Design review of a minibinder for a Gracilimonas DUF4469 domain-containing protein

The target sequence, which may be one domain of the full protein: MAQNTNKKELVIRGEPVISSDQIIADRDVNYDVNGKLAAGLLVKASQMDLTIQSTLGVLSIMGYKNSVLVLLSPQEDKVTIIKEGLEPLDILLSQAGIELESGKVWEIEVTEQLKKNTSDELSIVKELEYLKNELVANRRDNKNAEGILAAGLKIYSDWENLEISVSDPDKLLKVQEGENYYLVYVLPEVQELRISMPGKKPLTINLSQTTLESGRVYSLSVE

The starting binder, 64 residues long: SEYEIDADIHVDEDGILYMYIGLEDEDGEEIELYRDKEKVEDDDEAFALAQMFRRVVDRLERRQ

Backbone model:
Amino acid sequence: MAQNTNKKELVIRGEPVISSDQIIADRDVNYDVNGKLAAGLLVKASQMDLTIQSTLGVLSIMGYKNSVLVLLSPQEDKVTIIKEGLEPLDILLSQAGIELESGKVWEIEVTEQLKKNTSDELSIVKELEYLKNELVANRRDNKNAEGILAAGLKIYSDWENLEISVSDPDKLLKVQEGENYYLVYVLPEVQELRISMPGKKPLTINLSQTTLESGRVYSLSVE
Amino acid sequence: SEYEIDADIHVDEDGILYMYIGLEDEDGEEIELYRDKEKVEDDDEAFALAQMFRRVVDRLERRQ
Repeated sequence: MAQNTNKKELVIRGEPVISSDQIIADRDVNYDVNGKLAAGLLVKASQMDLTIQSTLGVLSIMGYKNSVLVLLSPQEDKVTIIKEGLEPLDILLSQAGIELESGKVWEIEVTEQLKKNTSDELSIVKELEYLKNELVANRRDNKNAEGILAAGLKIYSDWENLEISVSDPDKLLKVQEGENYYLVYVLPEVQELRISMPGKKPLTINLSQTTLESGRVYSLSVE
Repeated sequence: SEYEIDADIHVDEDGILYMYIGLEDEDGEEIELYRDKEKVEDDDEAFALAQMFRRVVDRLERRQ
């Protein structure tokens, strides 16, 4: 077992929150053994090699540059976050104020830090992410011919050369690529998204349990 | 102060805007506060993000 003598520790930064813009896609692979759609825990952790475990067993882990999305049974009670050289961080979900719910994502920020409280600084920098998302979602080109503003879907994936479509092509306005995601603009009424790439079976993402709103950006992951 | 803000913002040749903010102690150890990259549509969008970024960095620096 590695010595845990580092002056750093794993911590949750700030309060866990329900994401206002991230959802769990209603896909067969996202169901637990009891037939319930998974809940998500988005662990925001920049450039960390984290191992994540849970009492009931993690259903899926999707790693991105600045985050790890963990799919869990909605009945899960504990998550353990592990980084080499540090004490494991045990998160008792109910004690942390996290009530997992099918299809919904809770966000936590986890960092390795010196013994310094940075909660005020983190609240200041969150304004930047909020303003960026508002800028992106309200780009002028994101309205259809009738002036209806699209909703944005950030689709995080390691897949390359994604083709993204909807049943009525007039309701998919634009797709843009980001660092490890595709930003997809669809009219809020869109119920289903199809995703394909060479060498993989096409996927259908059901949005019917999600209420998309114009001018909002939502995040989801496809493995 | 015991800490300094380490901040970087730049746009590469492909129009990708990179942003980073960290808190650095006297030993050179950093706490990452923010990191992201995003393709921007045009120079006006890049400028708007840079102004927001600068404002946030200035607020952080005043706290140190």

The site centres on a target helix running through E121, I124, L128, K132 and L135, with K116 in a loop before it, R139 in a loop after it, and strand residues such as L114, K174 and Y181 nearby. The binder meets it mainly with its helix and third strand. All structures and binding outcomes here are computed predictions, with no affinity measurements behind them. Each mutant is made from the running best, initially the starting binder, and is compared with it.

1. Under R35S, the interface is predicted to become neither stronger nor weaker. Binder R35, on the third strand, only grazes target K65, and serine finds no lasting partner. Small gains and losses elsewhere appear to cancel, so the arginine seems to contribute little. The mutation is not kept.

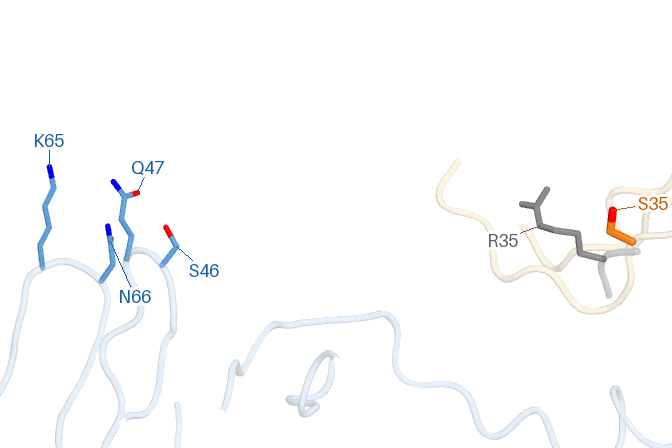
R35S near target K65 and N66, with the old side chain in gray, the new one in orange and target residues in blue. Here and below, any dashes link polar atoms that lie close in one sampled model; the text counts only contacts that most of the models share.

2. With F53S, the binder likely ranks far below the running best. Binder F53 lies in the helix with its ring against target L128, while the serine mutant cannot be placed reliably on the target. A small polar side chain presumably leaves that leucine uncovered and may also weaken the binder's own core. F53 stays.

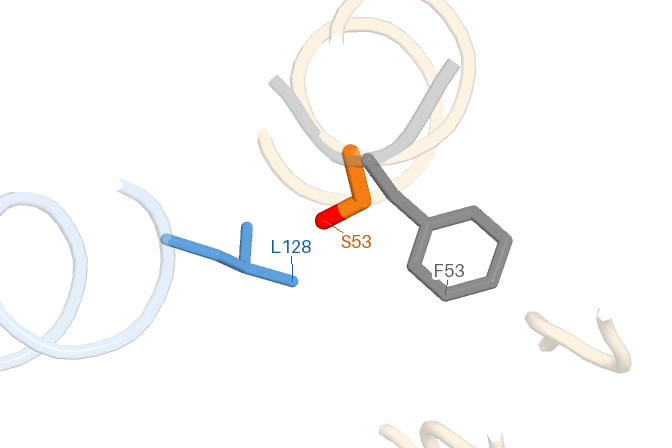
F53S beside target L128, with the mutant laid onto the earlier design's pose.

3. Under the E38I variant, interaction with the target is predicted to be favoured. Binder E38, on the third strand, forms a salt bridge with target K132 and a hydrogen bond with Y181. Isoleucine gives these up and rests against target V136 and Q176. Burying a carboxylate costs its bound water, so a nonpolar, strand-friendly residue may be the better bargain here. This mutant becomes the running best.

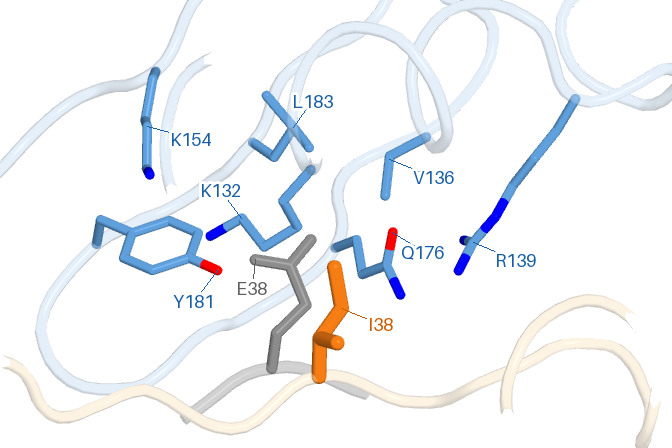
E38I among target K132, V136, Q176 and Y181.

4. Under E29D, predicted affinity holds roughly steady. Binder E29 hardly reaches target K7, and the shorter aspartate lies against target L114 instead. The charge is unchanged, and the position appears too peripheral for the new contact to matter. E29 is retained.

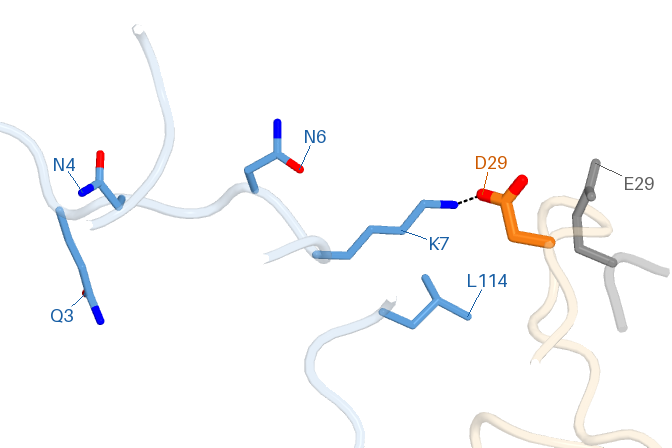
E29D near target K7 and L114.

5. Under M19I/I31L, the interface is expected to become weaker. Binder M19, on the second strand, only brushes target K132, whereas I31, on the third, touches target L114, K116 and T118. The mutant has no dependable pose. Both mutations preserve hydrophobicity but alter shape, and this comparison cannot say which is responsible. The pair is dropped.

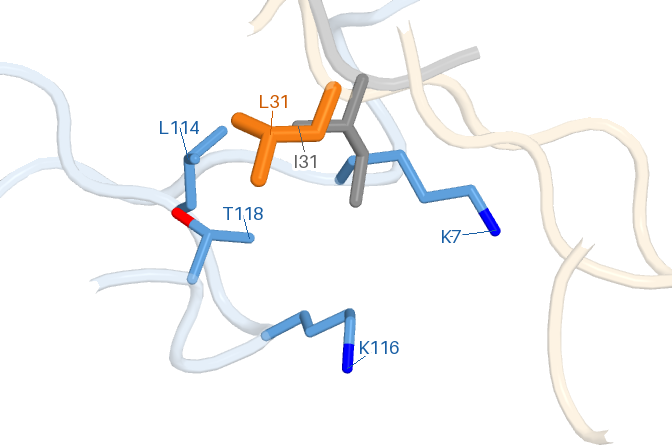
I31L near target L114, K116 and T118, with the mutant laid onto the earlier design's pose.

6. With L49G/V56N, the binder likely ranks far below the running best. Both positions face the target from the binder helix, L49 covering target K132 and L135, and V56 covering V125 and L128. The mutant's position on the target is uncertain. Glycine removes a side chain and tends to loosen helices, while asparagine brings a polar amide onto a hydrophobic patch. Either could explain the loss, and neither is kept.

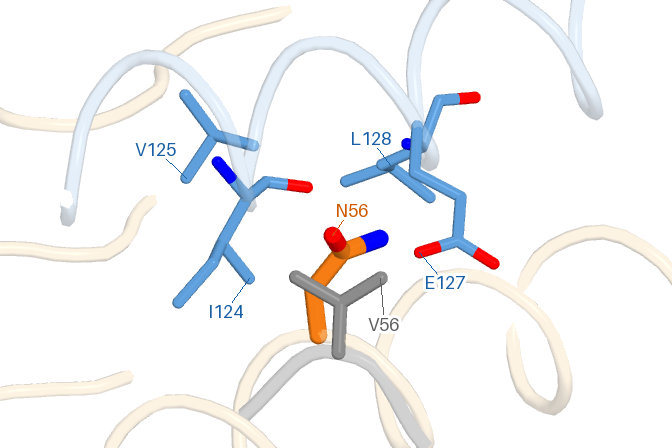
V56N near target V125 and L128, with the mutant laid onto the earlier design's pose.

7. Under the R63K/Q64E variant, the computed interaction is essentially unaffected. At the end of the binder helix, R63 forms salt bridges with target D120 and E121, and lysine keeps the one to D120. The terminal Q64 hydrogen-bonds to target E121; glutamate instead pairs with target K116 but sits near the like charge of E121. These exchanges plausibly offset one another, and the running best stands.

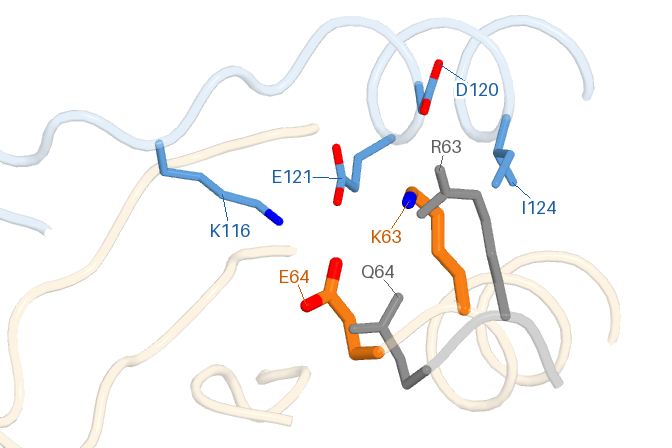
R63K/Q64E with target K116, D120, E121 and I124.

8. Under L60F, predicted affinity goes down. Binder L60, late in the helix, sits against target E121 and I124. Phenylalanine also reaches D120, but the pose shifts: binder Y3 and I31 lose target K116, and L33 loses T118. The rigid ring seems to be accommodated only by moving the binder, so L60F is set aside.

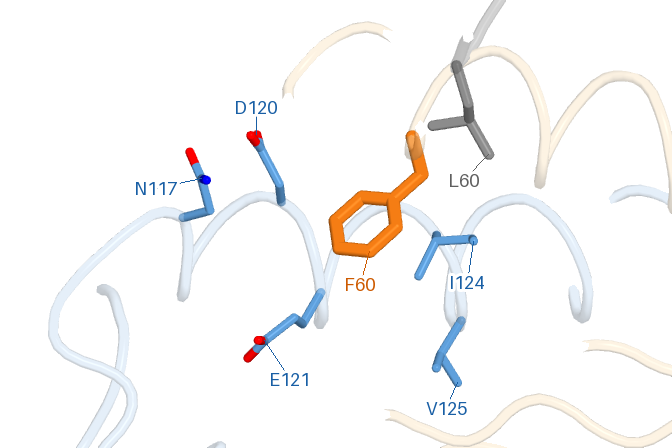
L60F against target D120, E121 and I124.

9. Under E45R, the interface is predicted to become much weaker. Binder E45, early in the helix, touches target L135 and forms a salt bridge with R139. With arginine there, no reliable bound arrangement emerges. Repulsion between the new positive charge and target R139 is the natural inference. The mutation is discarded.

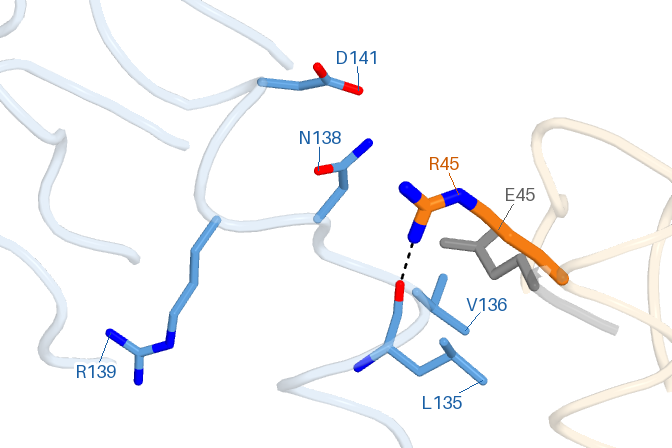
E45R near target L135, R139 and D141.

10. With L33F/E45D, the binder likely ranks well below the running best, by a large margin. Binder L33, on the third strand, fits among target T118, E121 and L122, while E45 pairs with R139. The mutant's pose is again uncertain. The ring may crowd its site, or aspartate may be too short and too poor a helix former, but the effects cannot be separated. Neither mutation goes forward.

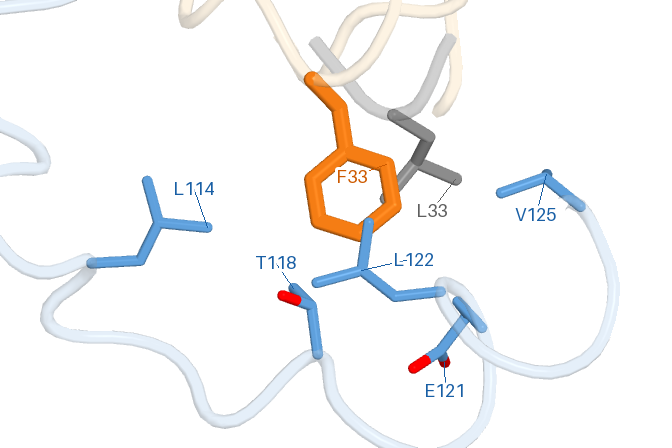
L33F near target T118, E121 and L122, with the mutant laid onto the earlier design's pose.

11. Under the I31L/L60M variant, interaction is predicted to be favoured. Binder L31 keeps the isoleucine's contact with target L114 but lets go of K116 and T118. M60 meets target E121 and I124 as leucine does, perhaps flexing where phenylalanine cannot. Further away, binder K39 gains a backbone-to-backbone hydrogen bond with target E177, and Y34 a hydrogen bond with K132. Neither mutation can take sole credit, although the tolerance of I31L here casts suspicion on M19I in mutant 5. Both enter the running best.

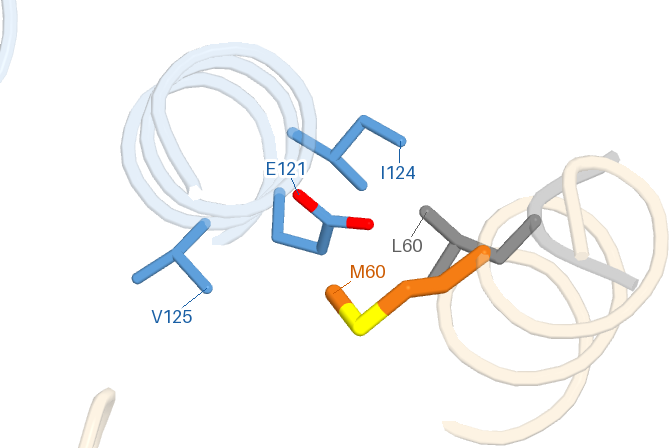
L60M beside target E121, I124 and V125.

12. Under K37Y, predicted affinity falls sharply. Binder K37, on the third strand, lies against target E179 and shares a backbone hydrogen bond with it. Tyrosine keeps the contact but not the bond, and binder Y34 loses its hydrogen bonds to target E129 and K132. The ring may unsettle the strand's alignment, and it also removes a positive charge from an acidic neighbourhood. K37 stays.

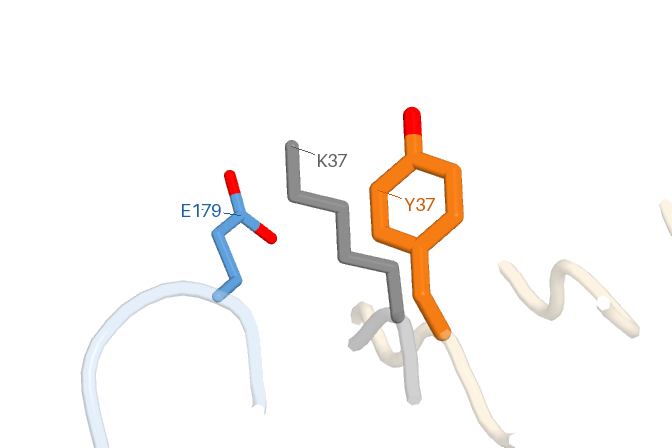
K37Y next to target E179.

13. Under A48I, the interface is expected to become much weaker. Binder A48 sits in the helix against target L135, yet the larger isoleucine makes only marginal contact with it. The backbone bond from binder K39 to target E177 also disappears. A branched side chain may be unable to nestle where a methyl group fits, disturbing the approach nearby. A48 is retained.

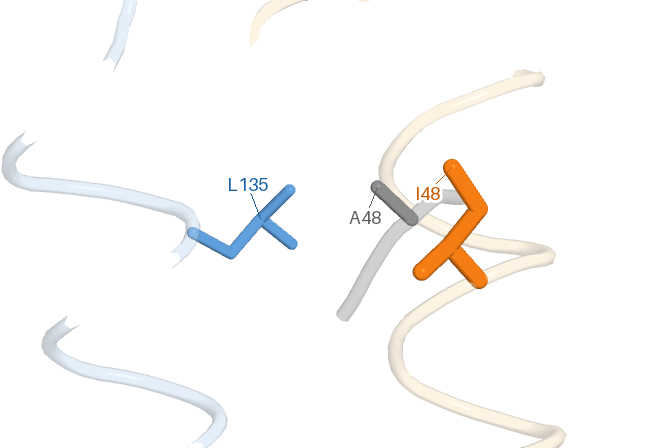
A48I beside target L135.

14. With E45Q/M52L, the binder likely ranks above the running best. By this stage binder E45 lies against target R139 and hydrogen-bonds to Q176, and glutamine does both, so a negative charge appears dispensable. In mid-helix, L52 keeps the methionine's contacts with target L128, L131 and K132 and adds L135, although binder F53 loses touch with L128. Fuller coverage by L52 is a plausible cause, but neither mutation is tested alone. Both are carried forward.

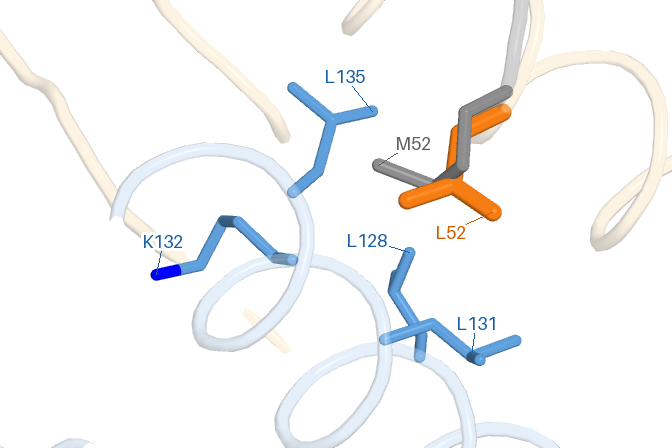
M52L against target L128, L131, K132 and L135.

15. Under the E41T variant, the computed interaction is favoured. Binder E41, in the loop before the helix, now lies against target K174 and Q176 without a salt bridge. Threonine makes a hydrogen bond to K174, and elsewhere binder D25 pairs with target K8 as D27 releases K7. A compact hydroxyl side chain may suit this spot better than an unpaired carboxylate. The mutation is kept.

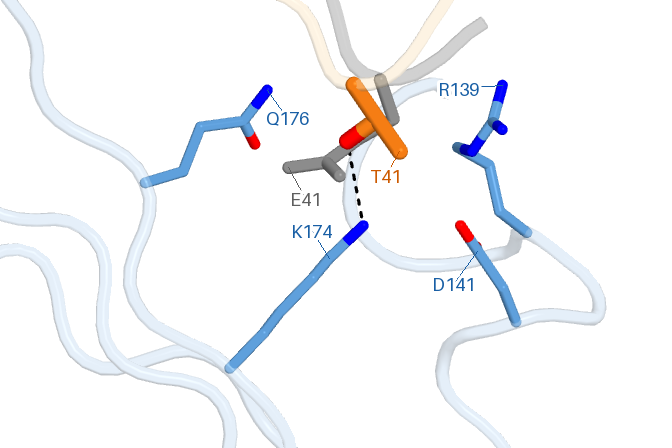
E41T near target R139, D141, K174 and Q176.

Mutant 15 is the best design overall. It carries I31L/E38I/E41T/E45Q/M52L/L60M, has a confidently modelled interface, and is predicted to bind far better than the starting binder.

Its sequence: SEYEIDADIHVDEDGILYMYIGLEDEDGEELELYRDKIKVTDDDQAFALAQLFRRVVDRMERRQ

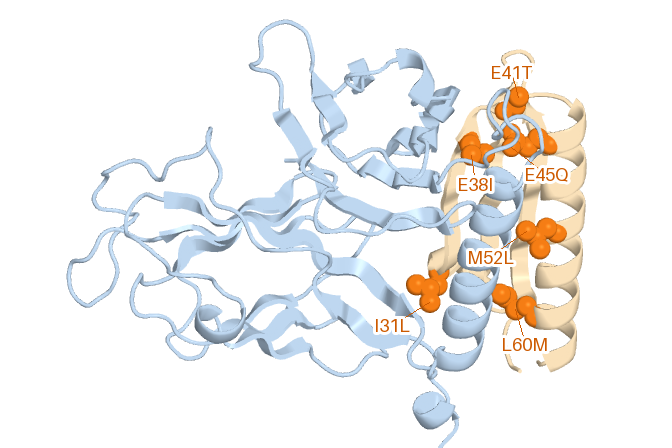
The final complex, with the target in pale blue, the binder in pale orange and the side chains that differ from the start as orange spheres.

The predictions favour a close-fitting nonpolar face along the target helix from I124 to V136. On the binder, that means a small alanine at 48, leucines at 49 and 52, valine at 56 and a non-aromatic chain such as methionine at 60. F53 is worth keeping even though it no longer touches the target directly. Along the third strand, the favoured arrangement has leucines at 31 and 33, Y34 hydrogen-bonded to target E129, isoleucine at 38, and the backbones of K37 and K39 bonded to target E179 and E177. Near target K174, Q176 and R139, neutral hydrogen-bonding residues do well, namely threonine at 41 and glutamine at 45. Binder positions 29, 35, 63 and 64 tolerate the changes tried.

The predictions argue against arginine at 45, serine at 53, tyrosine at 37, isoleucine at 48 and phenylalanine at 60. M19I, L49G, V56N, L33F and E45D also warrant caution, though each is seen only as half of a pair.